# Designing a minibinder against septicolysin

The only tryptophan in this sequence of the bacterial protein septicolysin sits near the end of a long helix lined with charged and polar side chains. A helical minibinder of 92 residues is modelled against this face. Every structure and outcome here is a computer prediction, with no binding measured in the laboratory.

Target sequence: MKLAEALNLRADLNKRISQLRMRLLSNAKVQENDVPAEDPEDLITELNQCLIEFEEIIGRINTTNCKTFYNDMSITELLAKRDAMALKASILRDFLVSASEKIDRYSNKEIRILSTVDVRKFQIEVDKISKELRQLDTKLQELNWTTELL

Starting binder: SKLSNLSEEELDEILDNAEDDNAALQKFASILAKHYDSEEMKKIFARMAELLDEADDELFPESITDPEHDKELDREVNRRANRQLFSELKNQ

Computed backbone of the complex, before any changes:
């Protein structure tokens, strides 16, 4: 299967496990002389099977990510770069909002108080990161759909 | 075209309802993967990368916007690239 299909299977298993958790909680108790709508032992059996598959698919995804490379970086390293770039962009956007809202020129006729950085320089940096992040996400999607799961 | 059963309105729904631009790309890519093999998908993603750069150059030549306007332009880059890619693939 492709790496992308494995990622989808992991997500589907996550959803099934979450639903089984809720179904188990809903069937934990009954009134005297009633039976639960679903047998908890059957739900636990299904849950155990889902968890076996989940453990296996996580292991295979992680192995594939560590052993698949683009420009001397593994998918694991590319994901780390993506996360760091996304965090940097988020922080710089928040800082740019703050610098734009609270830029008061403290009145001193001989000395002008400016923000710690040029707002235009920050906007250019955010735009650059956003452009690079779009390219990285497109490459990661390509790798997900063109890489066989190990 | 291999995409004859997908309309522009259906594509717009996918792009508009996704949680973010990466989720939109993932959904669009999953549809493409049903119709195209790995070598074709490599070419498609290479074309997508080109279209993203073209849209970025068109939308960000005029700098210094507030952060909310910047988010709108960022989404518009992704939207233009996805729609152009879809149009090119549909017309093959």
């Amino acid at each position: 299967m492709k790496l992308a299909e494995a990622l989808n299977l992991r997500a589907d298993l996550n959803k099934r496990i979450s639903q089984l958790r809720m179904r188990l909680l809903s069937n934990a108790k009954v009134q005297e002389n009633d039976v639960p709508a679903e047998d908890p032992e059957d739900l636990i059996t299904e849950l155990n099977q889902c968890l076996i598959e989940f453990e296996e698919i996580i292991g295979r995804i992680n192995t594939t990510n560590c052993k698949t490379f683009y420009n001397d970086m593994s998918i694991t390293e590319l994901l780390a770069k993506r996360d760091a770039m996304a965090l940097k962009a988020s922080i710089l956007r928040d800082f740019l909002v703050s610098a734009s809202e609270k830029i008061d020129r403290y009145s001193n006729k001989e000395i002008r108080i400016l923000s710690t950085v040029d707002v235009r320089k920050f906007q250019i940096e955010v735009d650059k990161i956003s452009k690079e992040l779009r390219q990285l996400d497109t490459k990661l999607q390509e790798l997900n759909w063109t890489t066989e799961l190990l | 075209s291999k995409l004859s059963n997908l309309s522009e309105e259906e594509l717009d729904e996918i792009l508009d309802n996704a949680e973010d631009d990466n989720a939109a790309l993932q959904k669009f890519a999953s549809i493409l993967a049903k119709h195209y093999d790995s070598e074709e998908m490599k070419k498609i993603f290479a074309r997508m990368a080109e279209l993203l750069d073209e849209a970025d150059d068109e939308l960000f030549p005029e700098s210094i916007t507030d952060p909310e306007h910047d988010k709108e332009l960022d989404r518009e880059v992704n939207r233009r690239a996805n729609r152009q890619l879809f149009s090119e693939l549909k017309n093959q």

The binder's helix 2 lies by target Gln141 and Trp145, helix 3 runs along the target from Thr146 to Lys131, and a loop leads into helix 4, near target Arg93 and Gln123. Every residue mentioned with a number from 22 to 78 is the binder's; the rest are the target's. Each round makes replacements in the current lead, initially the starting binder, and is compared with it.

## Round 1: Lys42Tyr and Phe60Met

With Lys42Tyr in helix 3 and Phe60Met in the loop, computed binding goes down sharply. Tyrosine keeps the lysine's packing against target Glu142 and Thr146, but has no positive charge to complement the glutamate. Methionine gives up the phenylalanine's contact with target Asp127, and Ala29 and Ser30 leave Trp145. Either replacement could be responsible.

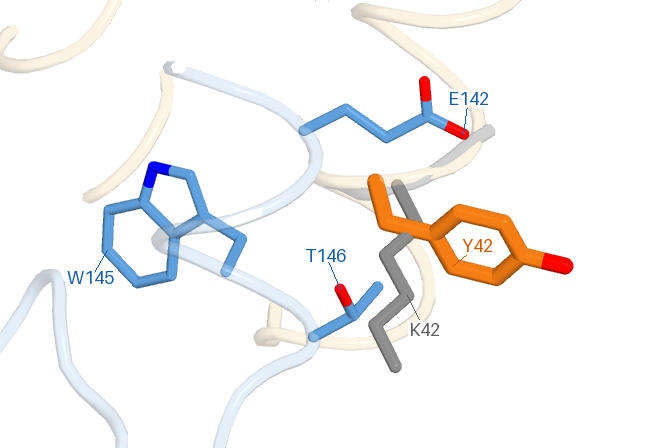
Lys42Tyr by target Glu142, Trp145 and Thr146, with the old binder overlaid on the new pose, the old side chain gray, the new one orange and target residues blue. These views use one predicted model apiece and draw its polar contacts as dashes; the discussion ignores those that don't recur across predictions.

## Round 2: Phe45Ser and Phe60Tyr

The modelled interface deteriorates with Phe45Ser and Phe60Tyr. In helix 3, Phe45 rests on target Gln141 and Glu142; serine hydrogen-bonds to Glu142 but no longer reaches Gln141. Tyr60 preserves the contact with target Asp127, so the missing ring at 45 seems the likelier cost.

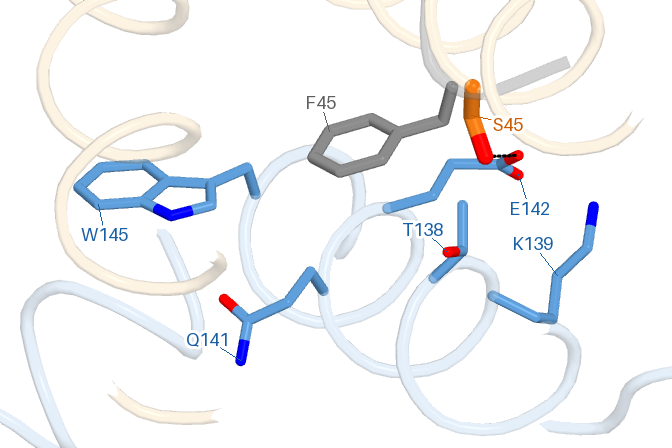
Phe45Ser among target Thr138, Lys139, Gln141, Glu142 and Trp145.

## Round 3: Ala29Ile and Lys42Val

Ala29Ile with Lys42Val is expected to give a much weaker binder. In helix 2, isoleucine adds target Gln141 to the alanine's contact with Trp145, while the short, neutral valine keeps Thr146 but loses Glu142. Ser30 also comes off Trp145, so the added bulk may be displacing the helix.

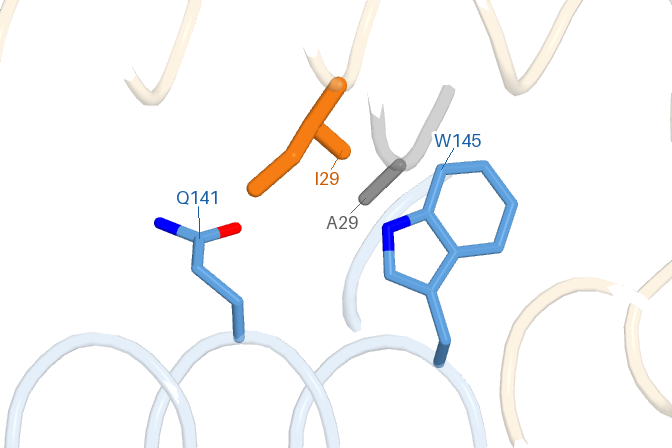
Ala29Ile beside target Gln141 and Trp145.

## Round 4: Ser30Asp and Asp70Ser

Computed binding goes up with Ser30Asp and Asp70Ser. Position 30 trades packing on target Trp145 for a hydrogen bond to Asn8. In helix 4, Asp70 forms a salt bridge with target Arg93 but sits close to the equally negative Asp127. Serine gives up that bridge, keeps the hydrogen bond to Gln123 and bonds to Asp127 too. Relief of repulsion plausibly helps, though neither replacement is tested alone. This design becomes the current lead.

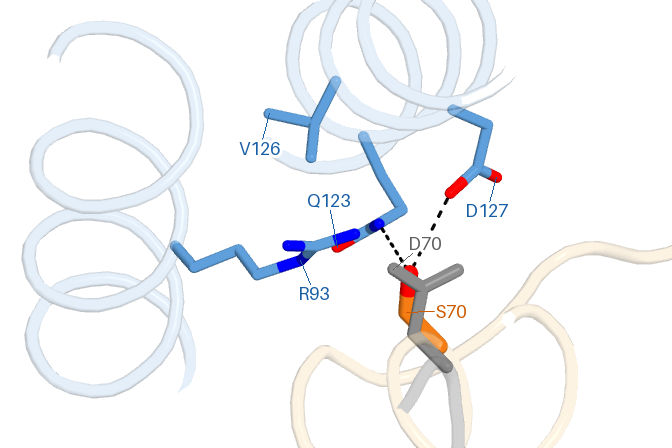
Asp70Ser near target Arg93, Gln123, Val126 and Asp127.

## Round 5: Ala33Gln, Asp56Glu and Ser70Gly

Ala33Gln, Asp56Glu and Ser70Gly make the modelled interface deteriorate greatly. Gln33 still lies on target Trp145. In helix 3, Asp56 pairs with target Lys131 and Arg134, whereas the longer glutamate holds only the arginine. Glycine has no hydroxyl, and position 70 loses its bonds to Gln123 and Asp127. Both polar losses may contribute.

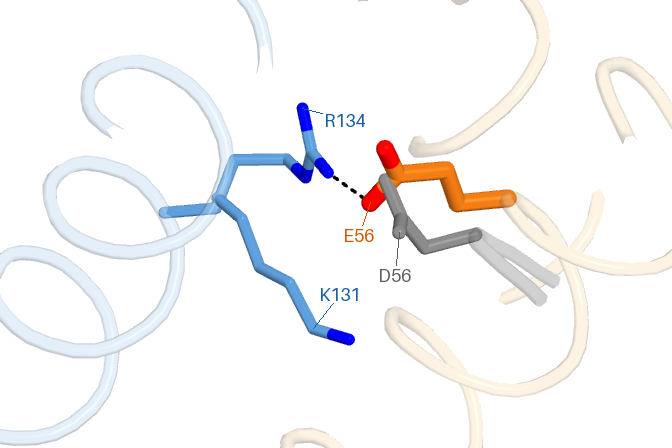
Asp56Glu facing target Lys131 and Arg134.

## Round 6: Asp56Ser, Asp57Ser and Phe60Tyr

After Asp56Ser, Asp57Ser and Phe60Tyr, computed binding drops steeply. Ser56 only grazes target Lys131 and Arg134, and position 57 loses its faint contact with Lys131. Tyr60 stays on Asp127. Removing negative charge opposite a basic patch is the most plausible cause.

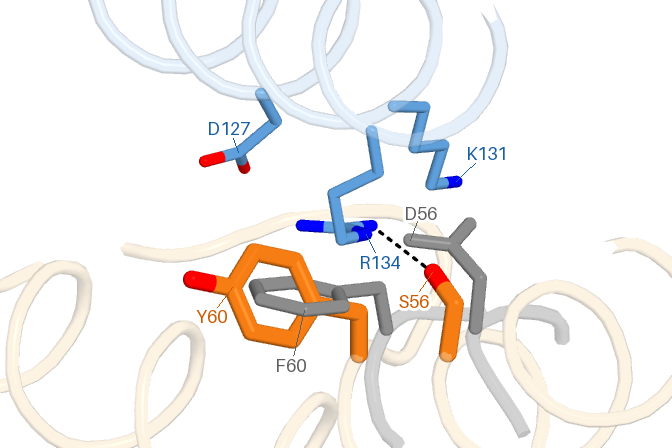
Asp56Ser and Phe60Tyr with target Asp127, Lys131 and Arg134.

## Round 7: Phe45Trp and Asp56Trp

Phe45Trp and Asp56Trp yield what is expected to be a far weaker binder. The complex cannot be placed reliably, so the new contacts are unknown. In the current lead, Phe45 fits among target Thr138, Gln141, Glu142 and Trp145, and Asp56 supplies salt bridges. Tryptophan may crowd either site and cannot replace the charge.

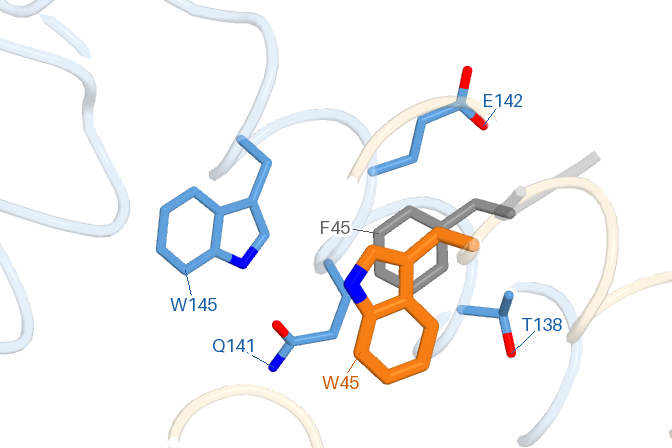
Phe45Trp with target Thr138, Gln141, Glu142 and Trp145.

## Round 8: Met48Leu and Ile64Asp

Met48Leu and Ile64Asp leave computed binding essentially unchanged. In helix 3, leucine lies against target Thr138 as methionine does, suggesting that either hydrophobic side chain serves. Loop position 64 has no lasting target contact before or after. The pair is not carried forward.

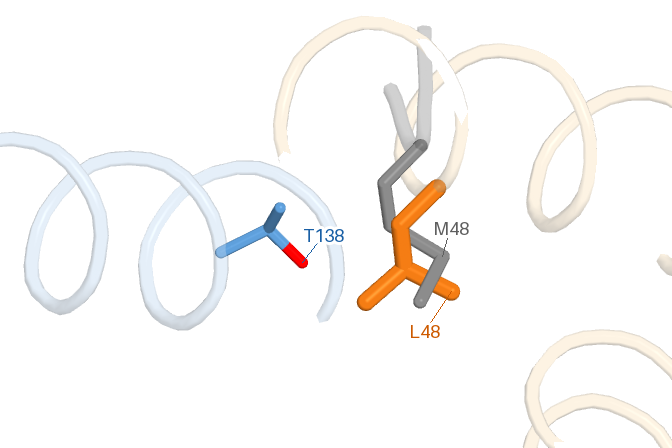
Met48Leu against target Thr138.

## Round 9: Asp30Glu and Asp74Lys

With Asp30Glu and Asp74Lys, the modelled interface deteriorates. Glu30 lies on target Trp145 instead of bonding to Asn8. In helix 4, Asp74 forms salt bridges with target Arg93 and Arg134; lysine finds Asp127 and Ser130 instead, but brings positive charge close to Arg93. The new partners probably do not repay the lost arginine pairing.

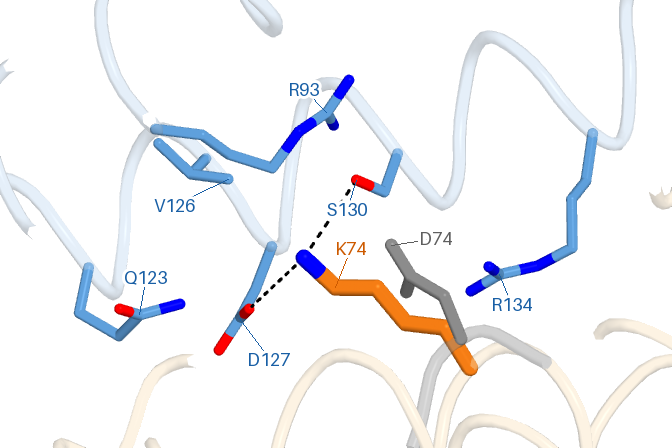
Asp74Lys among target Arg93, Gln123, Val126, Asp127, Ser130 and Arg134.

## Round 10: Asp30Leu, Asp57Lys and Lys71Ala

Computed binding goes down with Asp30Leu, Asp57Lys and Lys71Ala. Leucine touches target Asn8 and Trp145 but cannot make the aspartate's hydrogen bond. Lys57 loses a faint contact with target Lys131, and position 71 stays out of contact. Asp56 also loses its bridge to Lys131, so the cost may be spread across the interface.

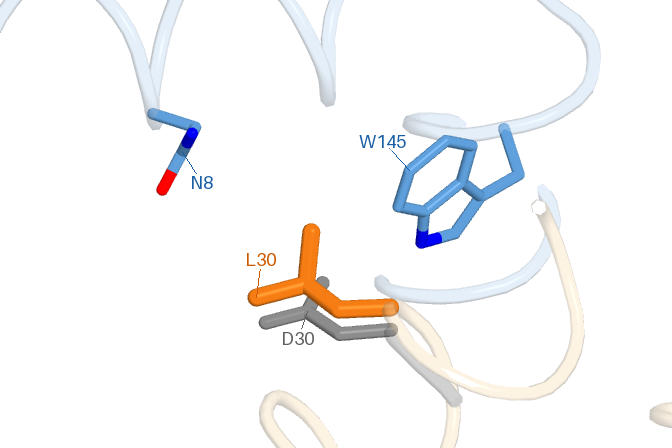
Asp30Leu next to target Asn8 and Trp145.

## Round 11: Phe45Tyr and Asp74Ile

A much weaker binder is expected from Phe45Tyr and Asp74Ile. Tyrosine retains target Thr138, Gln141 and Glu142 but slips off Trp145. Isoleucine merely brushes Arg93, Ser130 and Arg134, presumably leaving the arginines without the countercharge that aspartate provides.

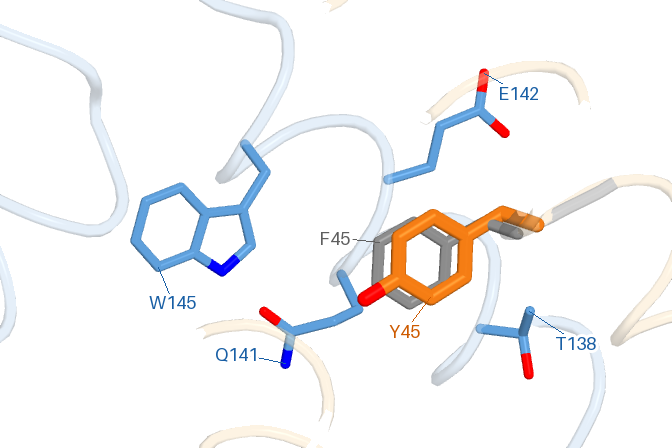
Phe45Tyr amid target Thr138, Gln141, Glu142 and Trp145.

## Round 12: Leu25Val, Ala29Arg and Ile64His

Under Leu25Val, Ala29Arg and Ile64His, the modelled interface deteriorates severely. In helix 2, Leu25 covers target Asp137 and Gln141, which the shorter valine fails to reach. Arg29 swaps light contact with Gln141 and Trp145 for a salt bridge to Asp137, and His64 stays clear of the target. The new bridge apparently cannot offset the losses, which include the bond from Asp30 to target Asn8.

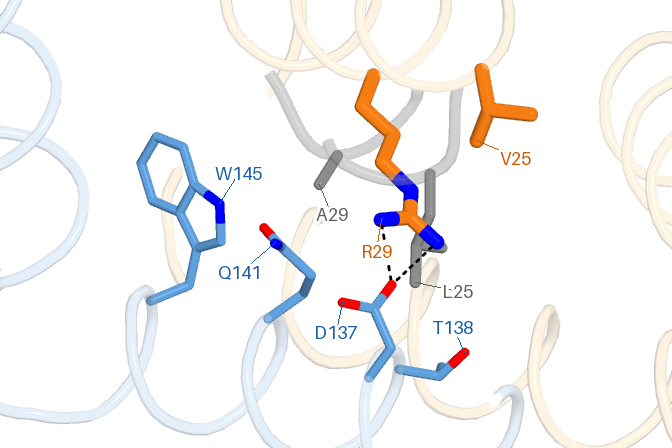
Ala29Arg and Leu25Val near target Asp137, Thr138, Gln141 and Trp145.

## Round 13: Ala46Pro, Ala49Lys and Pro67Val

Ala46Pro, Ala49Lys and Pro67Val send computed binding far down. Position 46 does not touch the target, but proline there may distort helix 3. Lys49 leans on target Gln135 without the alanine's backbone hydrogen bond. In helix 4, Pro67 sits on target Leu96, Val97 and Ser100; valine keeps only Leu96 of these and adds Gln123.

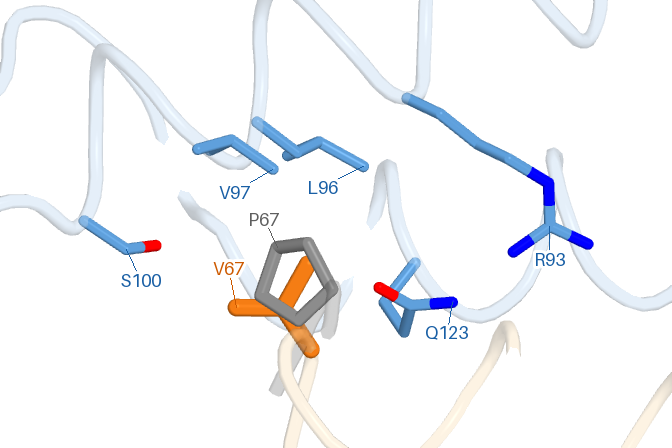
Pro67Val by target Arg93, Leu96, Val97, Ser100 and Gln123.

## Round 14: Leu25Phe and Asp74Gln

The variant with Leu25Phe and Asp74Gln is expected to be a far weaker binder. Phenylalanine keeps target Gln141 but loses Asp137. Glutamine hydrogen-bonds to Asp127 and Arg134 and touches Ser130, yet cannot form the aspartate's salt bridges. With the lysine and isoleucine variants, this suggests that negative charge matters at 74.

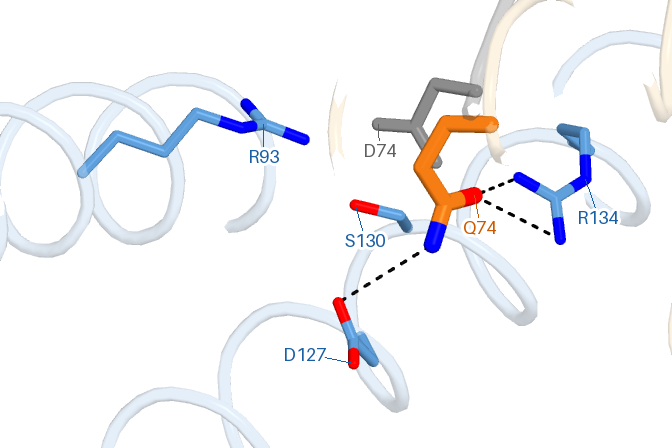
Asp74Gln with target Arg93, Asp127, Ser130 and Arg134.

## Round 15: Ser38Pro and Phe45Leu

The modelled interface deteriorates after Ser38Pro and Phe45Leu. Early in helix 3, Ser38 hydrogen-bonds to the backbone of target Trp145; proline lacks the hydroxyl and rests on target Lys2 instead. Leu45 keeps Thr138, Gln141 and Glu142 but misses Trp145. Both replacements thus loosen contact with the tryptophan, a plausible reason for the decline.

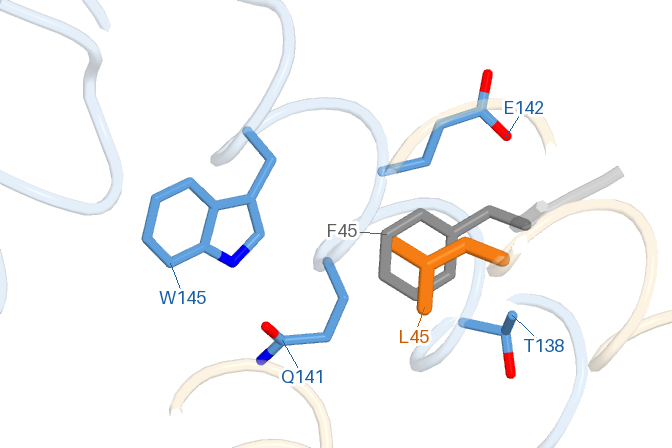
Phe45Leu near target Thr138, Gln141, Glu142 and Trp145.

## Round 16: Leu52Pro and Thr65Ser

Computed binding falls heavily with Leu52Pro and Thr65Ser. Loop position 65 exchanges a glancing contact with target Gln123 for a hydrogen bond to Asp127. Proline, however, keeps little of the leucine's packing on Arg134, and Ala49 loses its backbone bond to Gln135. Lacking a backbone NH, proline probably disrupts helix 3.

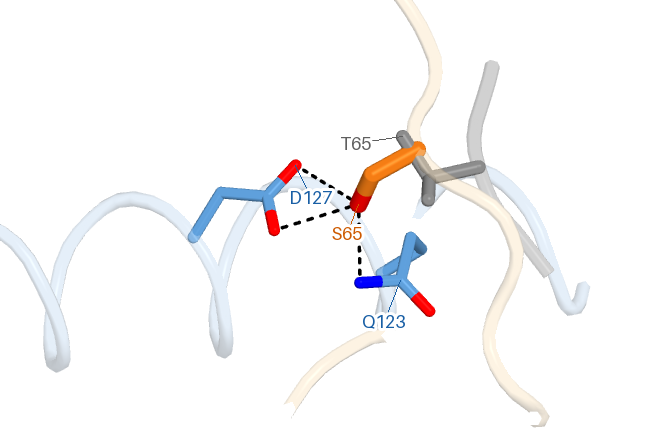
Thr65Ser beside target Gln123 and Asp127.

## Round 17: Gln26Lys, Ala33Gly and Leu52Gln

With Gln26Lys, Ala33Gly and Leu52Gln, the modelled interface improves. Gln26 only skims target Asn8 and Gln141, whereas lysine hydrogen-bonds to the first and lies against the second. Gly33 eases off Trp145 as Asp30 settles onto it. Gln52 keeps the leucine's packing on Arg134 and adds a hydrogen bond to Thr138. Long side chains with polar tips seem to suit these spots, though no single replacement can be credited. All three are kept.

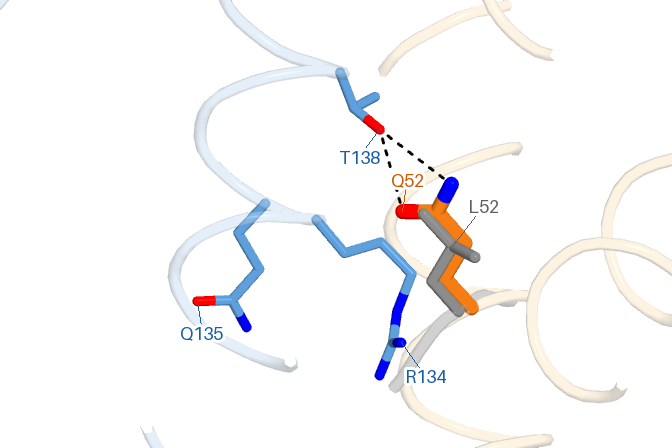
Leu52Gln with target Arg134, Gln135 and Thr138.

## The resulting design

The round 17 design is the best overall. It carries Gln26Lys, Ser30Asp, Ala33Gly, Leu52Gln and Asp70Ser, has a confidently modelled interface, and is expected to be a stronger binder than the start.

Final binder: SKLSNLSEEELDEILDNAEDDNAALKKFADILGKHYDSEEMKKIFARMAELQDEADDELFPESITDPEHSKELDREVNRRANRQLFSELKNQ

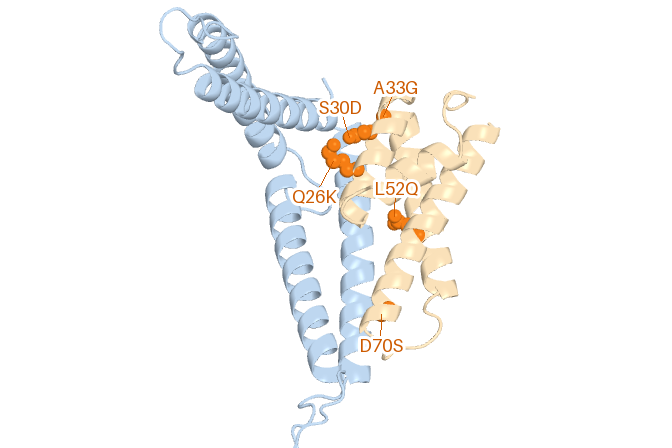
The final complex, with the target pale blue, the binder pale orange and side chains that differ from the start as orange spheres.

## What the target wants from a binder

Because replacements are always tested together, these preferences are inferences. Around target Gln141 and Trp145, the predictions favor well-fitted hydrophobic packing: leucine at binder position 25, alanine at 29, methionine at 41 and phenylalanine at 45. Methionine or leucine at 48 covers Thr138.

Opposite target Lys131 and Arg134, they favor aspartates at 56 and 74. Beside the acidic Asp127, they favor a neutral hydrogen-bonding serine at 70. Lys26 and Asp30 suit target Asn8, and Gln52 combines packing on Arg134 with a bond to Thr138.

The predictions argue against removing or reversing the charge at 56 or 74, replacing Phe45 or Lys42, enlarging Ala29, and putting proline within helix 3. A new hydrogen bond or salt bridge tends not to pay when established packing or charge pairing is lost alongside it.